# Substitutions in a nanobody against a conserved Clostridium protein

The nanobody covered a surface of strands, loops and helices on its target, a conserved Clostridium protein, where hydrophobic side chains lay among charged ones. Structures and binding outcomes alike were computed, never measured.

Target sequence: MVIENLMKTKLGDSKKSNYFYRLIKNNLDIICRWDIVQIQSYGIEIERQDIFNEKLVDICRDCVKNISPDRYKVHNLLRLLYTKEVSPIHLVDIIGDYVDDYAMDFDKQIKTMAY

Starting nanobody: QVQLVESGGGLVQAGGSLRLSCAASGRTGYINIIGWFRQAPGKEREIVGAITWSVGSTYYADSVRGRVTISRDYAQNTVYLQMNSLKPEDTAVYYCAALAYIYGGGIVVPSDYNYWGQGTQVTVSS

Co-folded model of the target and the binder:
Amino acid sequence: MVIENLMKTKLGDSKKSNYFYRLIKNNLDIICRWDIVQIQSYGIEIERQDIFNEKLVDICRDCVKNISPDRYKVHNLLRLLYTKEVSPIHLVDIIGDYVDDYAMDFDKQIKTMAY
Amino acid sequence: QVQLVESGGGLVQAGGSLRLSCAASGRTGYINIIGWFRQAPGKEREIVGAITWSVGSTYYADSVRGRVTISRDYAQNTVYLQMNSLKPEDTAVYYCAALAYIYGGGIVVPSDYNYWGQGTQVTVSS
């Protein structure tokens, strides 16, 4: 479910590109005690629409569904990607730079859910 | 960018035991769940059990409850499937698979798992 959507237009040498930076709310399955339960998690989708001579000629999209259970943390990352005009093709690589922090966020939530 | 390699399969008599291993390498910090699946000839791939990579919580399918144990060696990034009281019905190719935090999905849903090993054959003779 898209819960935030930012748009930025970028002019290139031969075309115009519209970038969309979306905050996505998801459910994530986890093992808690002996059961499978769901928690809320937040992710990011980036879409680029390429326009040439007023016509849409390409769409590029990528999504990382489960970055952190902390909405505020993912919102701040979304704004950073927006500010730096990050392309969809780089999204997964950039998330990889933060993977240890994200693993810790989920581990903390799993441990608190033991009750 | 996660690689999984199973080992430990083979031929065993009914009532016997086997321990399968799943060695993980690459960007293992992405791993949320390691699942063990099996596929018998002519049947669909089914969950055997799963383990949370970080904290070691385990889930077992009803069909194997009480006969299998999943554990992890944190130092070697290896997950084990200990199978006891084996039956001819346990004959299958066994797979380990990883469900990544980044993509998510259903723990018991094979098509949701992002990374798969090549499988190891377990054959239980009468």
């Amino acid at each position: 479910m898209v819960i935030e959507n930012l748009m930025k237009t970028k002019l290139g040498d031969s075309k115009k590109s519209n970038y969309f930076y979306r905050l996505i709310k998801n459910n994530l399955d986890i093992i808690c005690r002996w059961d499978i339960v769901q928690i809320q998690s937040y992710g990011i989708e980036i879409e680029r629409q390429d326009i040439f001579n007023e016509k849409l000629v390409d769409i590029c999209r990528d999504c990382v569904k489960n970055i952190s259970p902390d909405r505020y943390k993912v919102h701040n990352l979304l704004r950073l990607l927006y500010t730096k005009e990050v392309s969809p093709i780089h999204l997964v690589d950039i998330i990889g730079d933060y993977v240890d922090d994200y693993a810790m966020d989920f581990d903390k939530q799993i441990k608190t859910m033991a009750y | 960018q996660v690689q999984l390699v199973e080992s430990g399969g083979g031929l065993v008599q009914a009532g016997g035991s086997l321990r399968l291993s799943c060695a993980a390498s690459g960007r293992t910090g992405y791993i949320n769940i390691i699942g063990w699946f099996r596929q018998a000839p002519g049947k669909e791939r089914e969950i055997v059990g799963a383990i949370t990579w970080s904290v070691g919580s385990t889930y077992y399918a009803d069909s194997v409850r009480g006969r299998v144990t999943i554990s992890r060696d944190y130092a070697q990034n290896t997950v084990y499937l200990q199978m006891n009281s084996l039956k001819p019905e346990d004959t299958a190719v066994y797979y380990c698979a990883a469900l990544a935090y980044i993509y998510g999905g259903g723990i018991v849903v094979p098509s949701d798992y992002n990374y798969w090993g090549q499988g190891t054959q377990v054959t239980v003779s009468s």

Numbering ran sequentially along each chain, without an antibody scheme, and residues belong to the binder unless labelled as the target's. Each variant was made from, and compared with, the best design so far, called the working design.

## G29->R + T52->Q

For the G29->R + T52->Q variant, the interface was predicted to bind better. In CDR1, G29 had only grazed the target, whereas arginine reached target D100 and formed a salt bridge. In CDR2, the longer glutamine replaced marginal contacts by lying against target I30 and I110 and hydrogen bonding to the backbone of target I31. Y101 lost contact with target A103. Either substitution could have driven the gain, and both entered the working design.

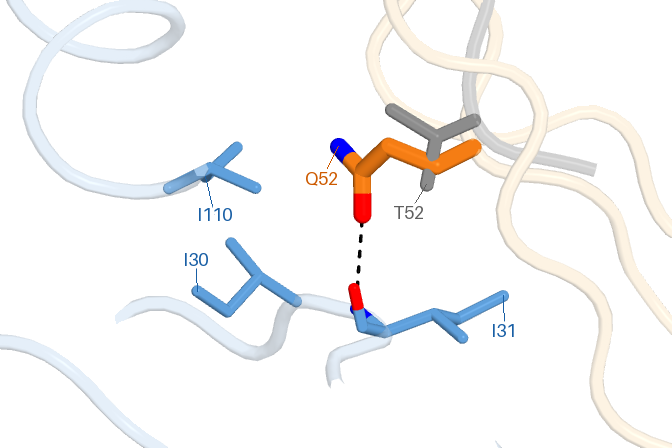
T52->Q beside target I30, I31 and I110, with the old side chain gray, the new one orange and target residues blue. Here and below, any dashes link polar atoms that lie close in one sampled model; the text counts only contacts that most of the models share.

## Y103->F + G104->K

I'd call Y103->F + G104->K a heavy loser for predicted binding. Both CDR3 positions only skimmed the target's K65–N66 loop, before and after, so the contacts left the loss unexplained. Lysine may have been repelled by target K65, or the loop may have needed glycine's flexibility.

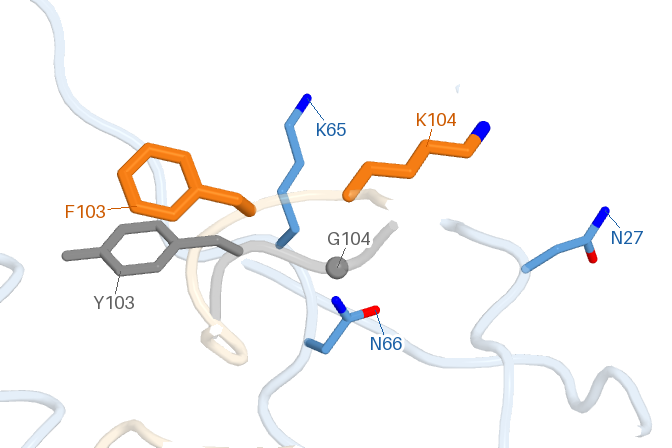
Y103->F + G104->K with target N27, K65 and N66.

## I33->E + S54->M + Y59->W

Looking at I33->E + S54->M + Y59->W, the computed binding verdict was strongly unfavorable. I33 in CDR1 and Y59 in CDR2 had rested on target I31, Y59 also on target I36, and S54 had hydrogen bonded to target D107. The variant could not be placed reliably. A charge beside the isoleucines, a lost hydroxyl and a bulkier ring were all plausible causes.

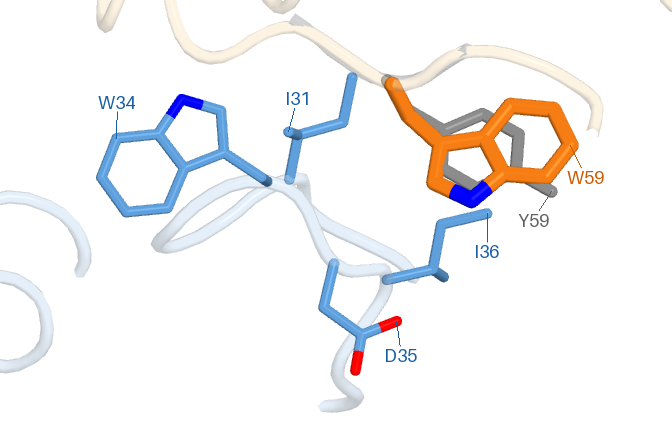
Y59->W laid onto the earlier design's pose, near target I31, W34 and I36.

## N32->D + Y101->Q + G105->R

Compared with the working design, the binder carrying N32->D + Y101->Q + G105->R showed a large loss of predicted affinity. Aspartate gave up N32's hydrogen bond to the backbone of target D29, itself acidic. Glutamine still bonded to target N66 but lacked the tyrosine ring's contacts with target L28 and F106. R105 brought positive charge close to target K65, and R29 lost its packing against target D100. Any of these could have contributed.

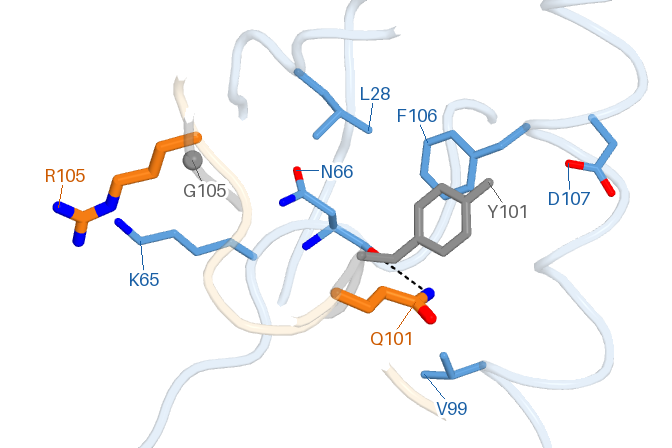
Y101->Q + G105->R with target L28, K65, N66 and F106.

## Q52->R + Y103->F

The Q52->R + Y103->F variant, set against the working design, was modelled as a much weaker binder. Arginine gained a salt bridge to target D107 and a hydrogen bond to the backbone of target A103, but abandoned glutamine's contacts with target I30, I31 and I110. The backbone of F103 bonded to target N66, and Y30 and Y101 added helix contacts. These gains apparently did not compensate, though Y103->F could also have been responsible.

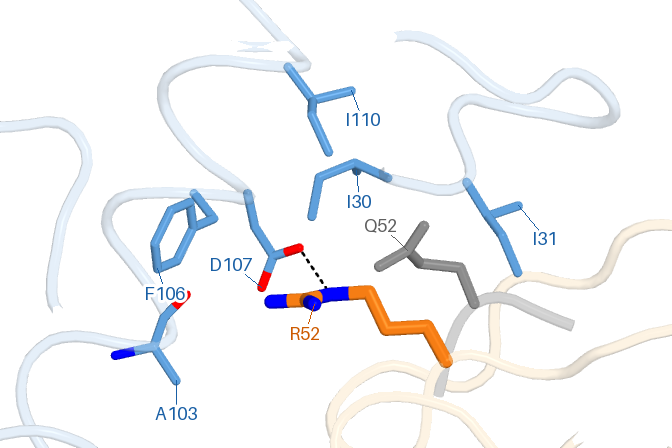
Q52->R among target I30, I31, A103, D107 and I110.

## R29->S + S54->P + V108->G

With R29->S + S54->P + V108->G, the interface was expected to bind far worse. Serine was short and uncharged, and the salt bridge to target D100 disappeared. Proline had no hydroxyl to offer target D107, and glycine lost V108's light touch on target I36. The missing bonds to the acidic helix seemed the likeliest cause.

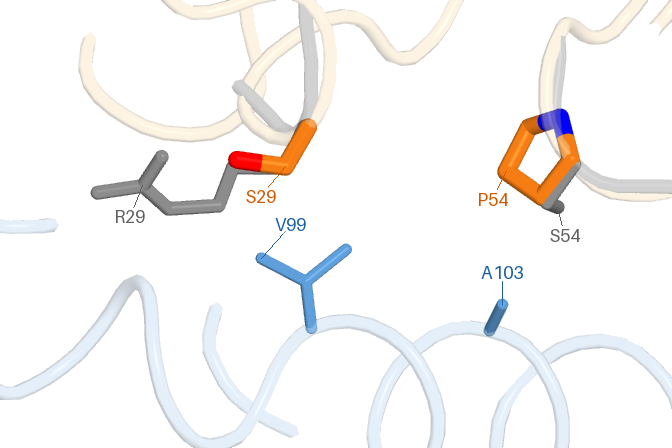
R29->S + S54->P near target V99 and A103, with the old binder laid onto the new pose.

## R29->K + I102->G + I107->S

I'd rate R29->K + I102->G + I107->S a major setback for predicted binding. No dependable complex emerged. In CDR3, I102 had lain against target V64, and I107 against target D29, I30 and I36. Lysine preserved the charge at 29, so I suspected the loss of these large hydrophobic side chains, though neither substitution was isolated.

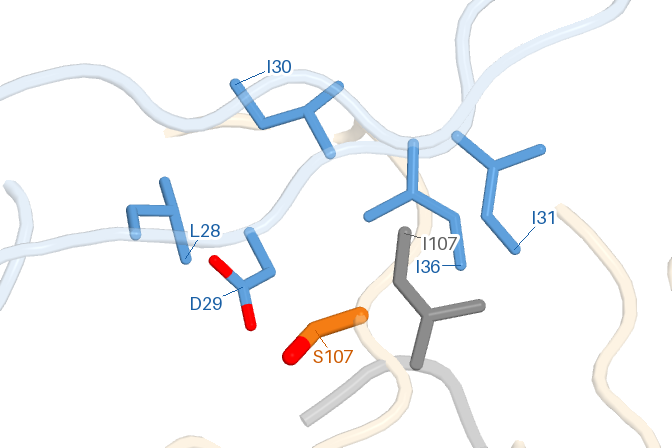
I107->S with target D29, I30, I31 and I36.

## Y59->G + G105->V

For Y59->G + G105->V, the modelled verdict on binding was sharply unfavorable. The binder's position became uncertain. Glycine removed the ring that had covered target I31 and I36, while valine put a branched side chain where G105 had brushed target D29. Lost hydrophobic cover or a strained CDR3 could have accounted for it.

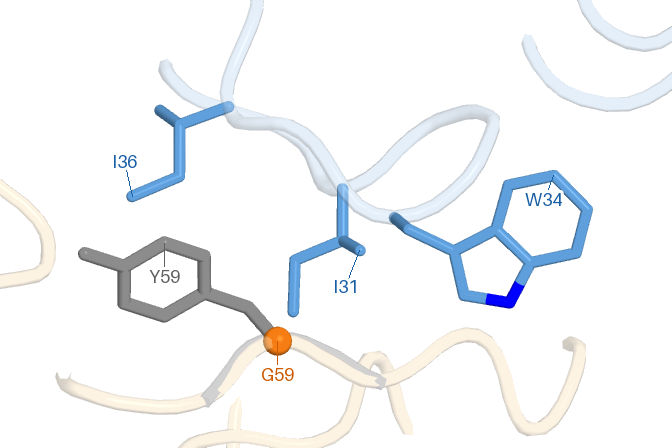
Y59->G laid onto the earlier design's pose, beside target I31, W34 and I36.

## Q52->T + S57->P + V108->E

Relative to the working design, Q52->T + S57->P + V108->E brought a loss of predicted affinity. Restoring threonine removed the hydrogen bond to target I31 and the contacts with target I30 and I110, consistent with a role for glutamine's reach. Proline kept serine's contact with target I31. E108 pressed against target I36, an awkward neighbor for a charge, and R29 no longer lay against target D100.

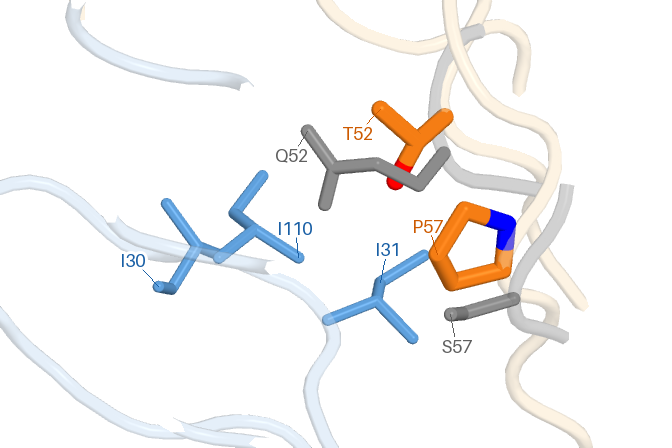
Q52->T + S57->P with target I30, I31 and I110.

## S57->T + Y103->K

The S57->T + Y103->K variant was computed to bind about as well as the working design. Threonine stayed against target I31 and added a hydrogen bond to its backbone. Lysine, like tyrosine, hardly engaged target K65 and N66. Y30 gained contact with target G96, and Y101 a backbone-to-backbone bond with target N66. The extra contacts brought no net benefit, and the pair was not kept.

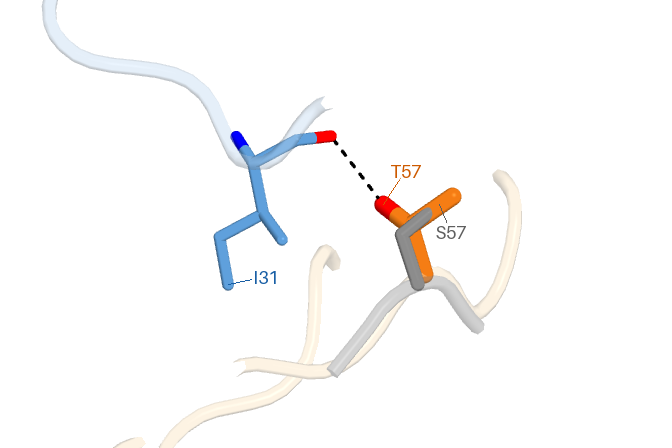
S57->T beside target I31.

## Y30->F + S57->P + N114->A

For the Y30->F + S57->P + N114->A variant, the modelled interface bound better. In CDR1, Y30 had rested on target V99; phenylalanine covered both target G96 and V99, a nonpolar patch that plausibly suited a ring without a hydroxyl. P57 remained against target I31, position 114 made no lasting contact either way, and Y101 gained a backbone-to-backbone bond with target N66. Credit could not be divided, and all three substitutions were carried forward.

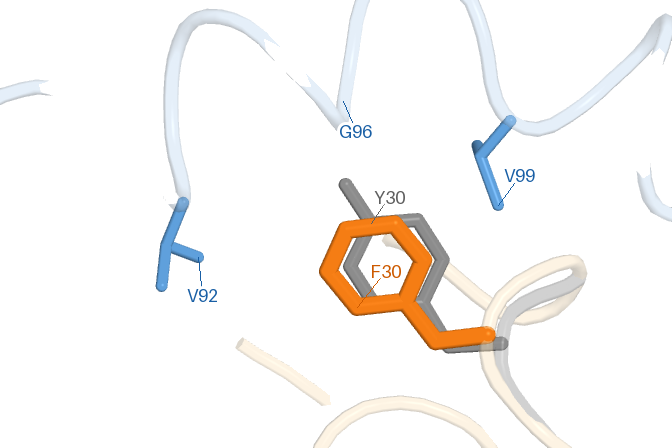
Y30->F with target V92, G96 and V99.

## A100->T + G106->N

I'd call A100->T + G106->N roughly neutral for predicted binding. Position 100 stayed clear of the target, and asparagine only skirted target D29, as glycine had. F30 gained contacts with target V92 and I95, while R29 traded packing against target D100 for a hydrogen bond to the backbone of target G96. The working design stayed unchanged.

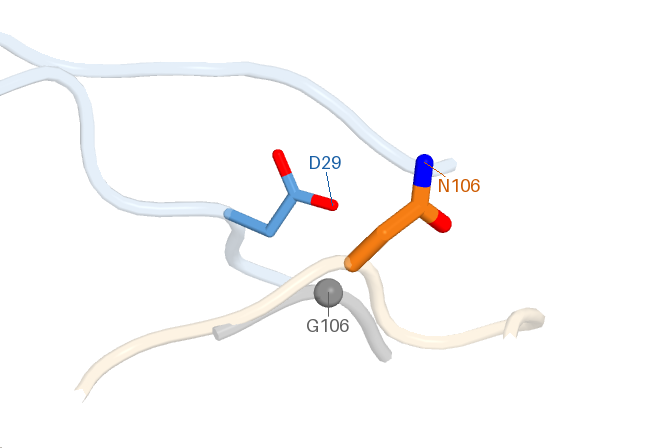
G106->N beside target D29.

## A50->V + Q52->L + Y101->D

Looking at A50->V + Q52->L + Y101->D, the predicted binding verdict was heavily unfavorable. Modelling gave no trustworthy arrangement. Valine added bulk where A50 had grazed target I31, and leucine could not reproduce glutamine's side-chain hydrogen bonding. Aspartate replaced the ring lying against target L28, N66 and F106 with a charge, probably a poor match for that largely hydrophobic spot.

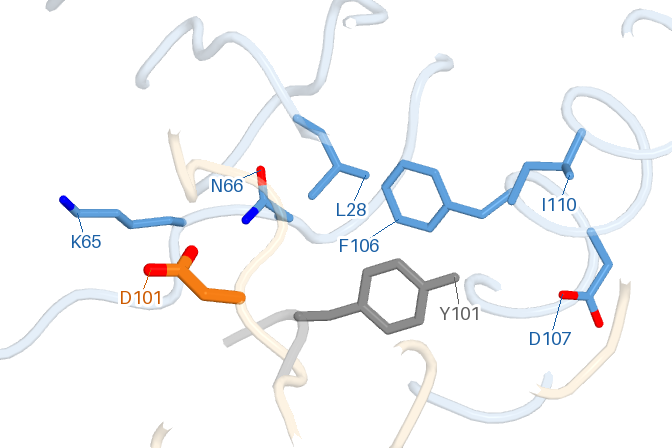
Y101->D laid onto the earlier design's pose, among target L28, N66, F106 and D107.

## Y59->G + I102->L + Y103->F

Against the working design, the binder carrying Y59->G + I102->L + Y103->F showed a steep drop in expected affinity. It could not be positioned with confidence. Y59's cover of target I31 and I36 was again removed, and leucine altered the branching next to target V64. Every variant with F103 had fared badly, but always alongside other substitutions, and Y103's faint contact with target K65 offered no explanation.

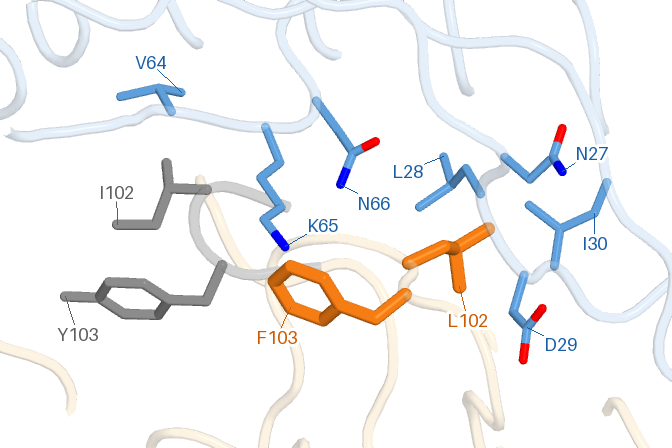
I102->L + Y103->F laid onto the earlier design's pose, with target V64, K65 and N66.

## R27->V + G106->N

The R27->V + G106->N variant was predicted to be a far weaker binder than the working design. Valine lost R27's glancing contacts with target V92, D93 and G96, while N106 stayed marginal. I107 gained contact with target I31, but N32 lost its bond to target D29, and Y101 part of its hold on target N66. Since G106->N had been tolerated alongside A100->T, suspicion fell on R27->V, perhaps through lost attraction to target D93 or a shifted CDR1.

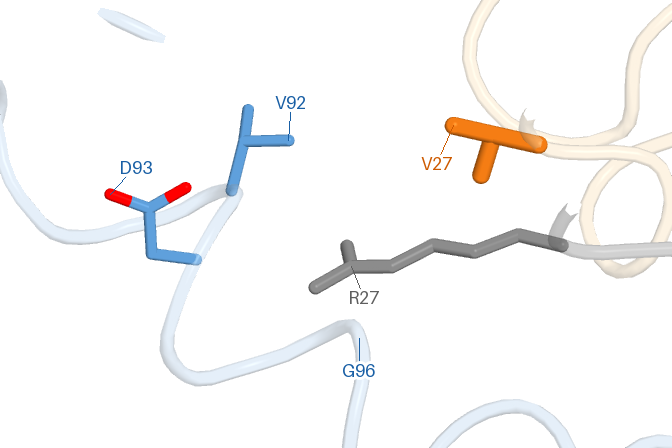
R27->V near target V92, D93 and G96.

## R29->F + F30->L

With R29->F + F30->L, the computed interface bound far worse. Phenylalanine at 29 only brushed the helix and could not form the salt bridge to target D100. Leucine at 30 lost the ring's contacts with target G96 and V99, and Y101's backbone-to-backbone bond with target N66 disappeared. Hydrophobicity alone apparently could not replace the charge and the ring in their original places.

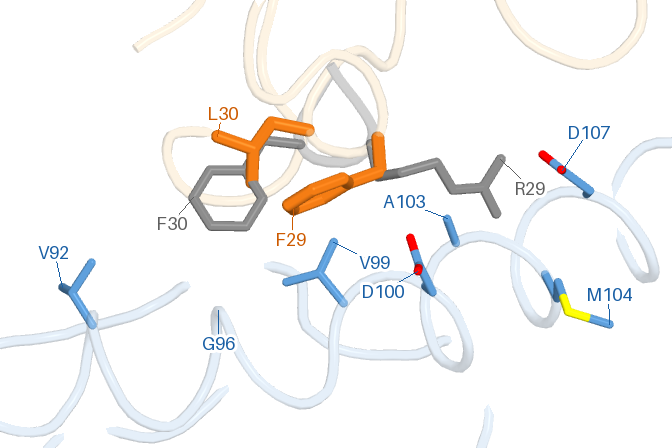
R29->F + F30->L with target G96, V99 and D100.

## The resulting design

The best design carried G29->R + Y30->F + T52->Q + S57->P + N114->A. It was predicted to bind far better than the starting nanobody, with moderate confidence in its modelled interface.

Final sequence: QVQLVESGGGLVQAGGSLRLSCAASGRTRFINIIGWFRQAPGKEREIVGAIQWSVGPTYYADSVRGRVTISRDYAQNTVYLQMNSLKPEDTAVYYCAALAYIYGGGIVVPSDYAYWGQGTQVTVSS

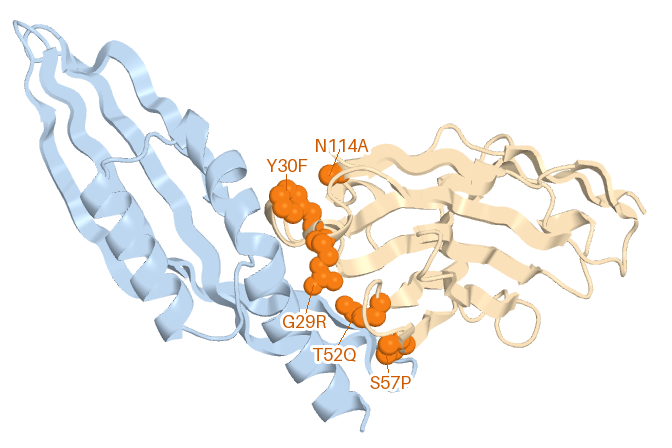
The final complex, with the target pale blue, the binder pale orange and side chains that differ from the start as orange spheres.

## What this target wants from a binder

Because substitutions came in groups, these preferences remained inferences. Along the target's helices, the predictions favored arginine at 29 for target D100, an aromatic ring at 30 over target G96 and V99, and keeping R27. They favored glutamine at 52, able to reach target I30 and I110 while bonding to the backbone of target I31.

Over the strands, they favored hydrophobic cover: I33, Y59 and I107 around target I30, I31 and I36, Y101 against target L28 and nearby helical F106, and I102 against target V64. Hydrogen bonds from N32 and I107 to target D29, and from the backbones of Y101 and I102 to target N66 and K65, completed this core, with V55 against target D107, I110 and K111. Position 57 accepted serine, threonine or proline.

The predictions disfavored variants that shrank the hydrophobic side chains or made them acidic, replaced S54, put phenylalanine at 103, or swapped G104 or G105 for larger residues, including positive ones near target K65.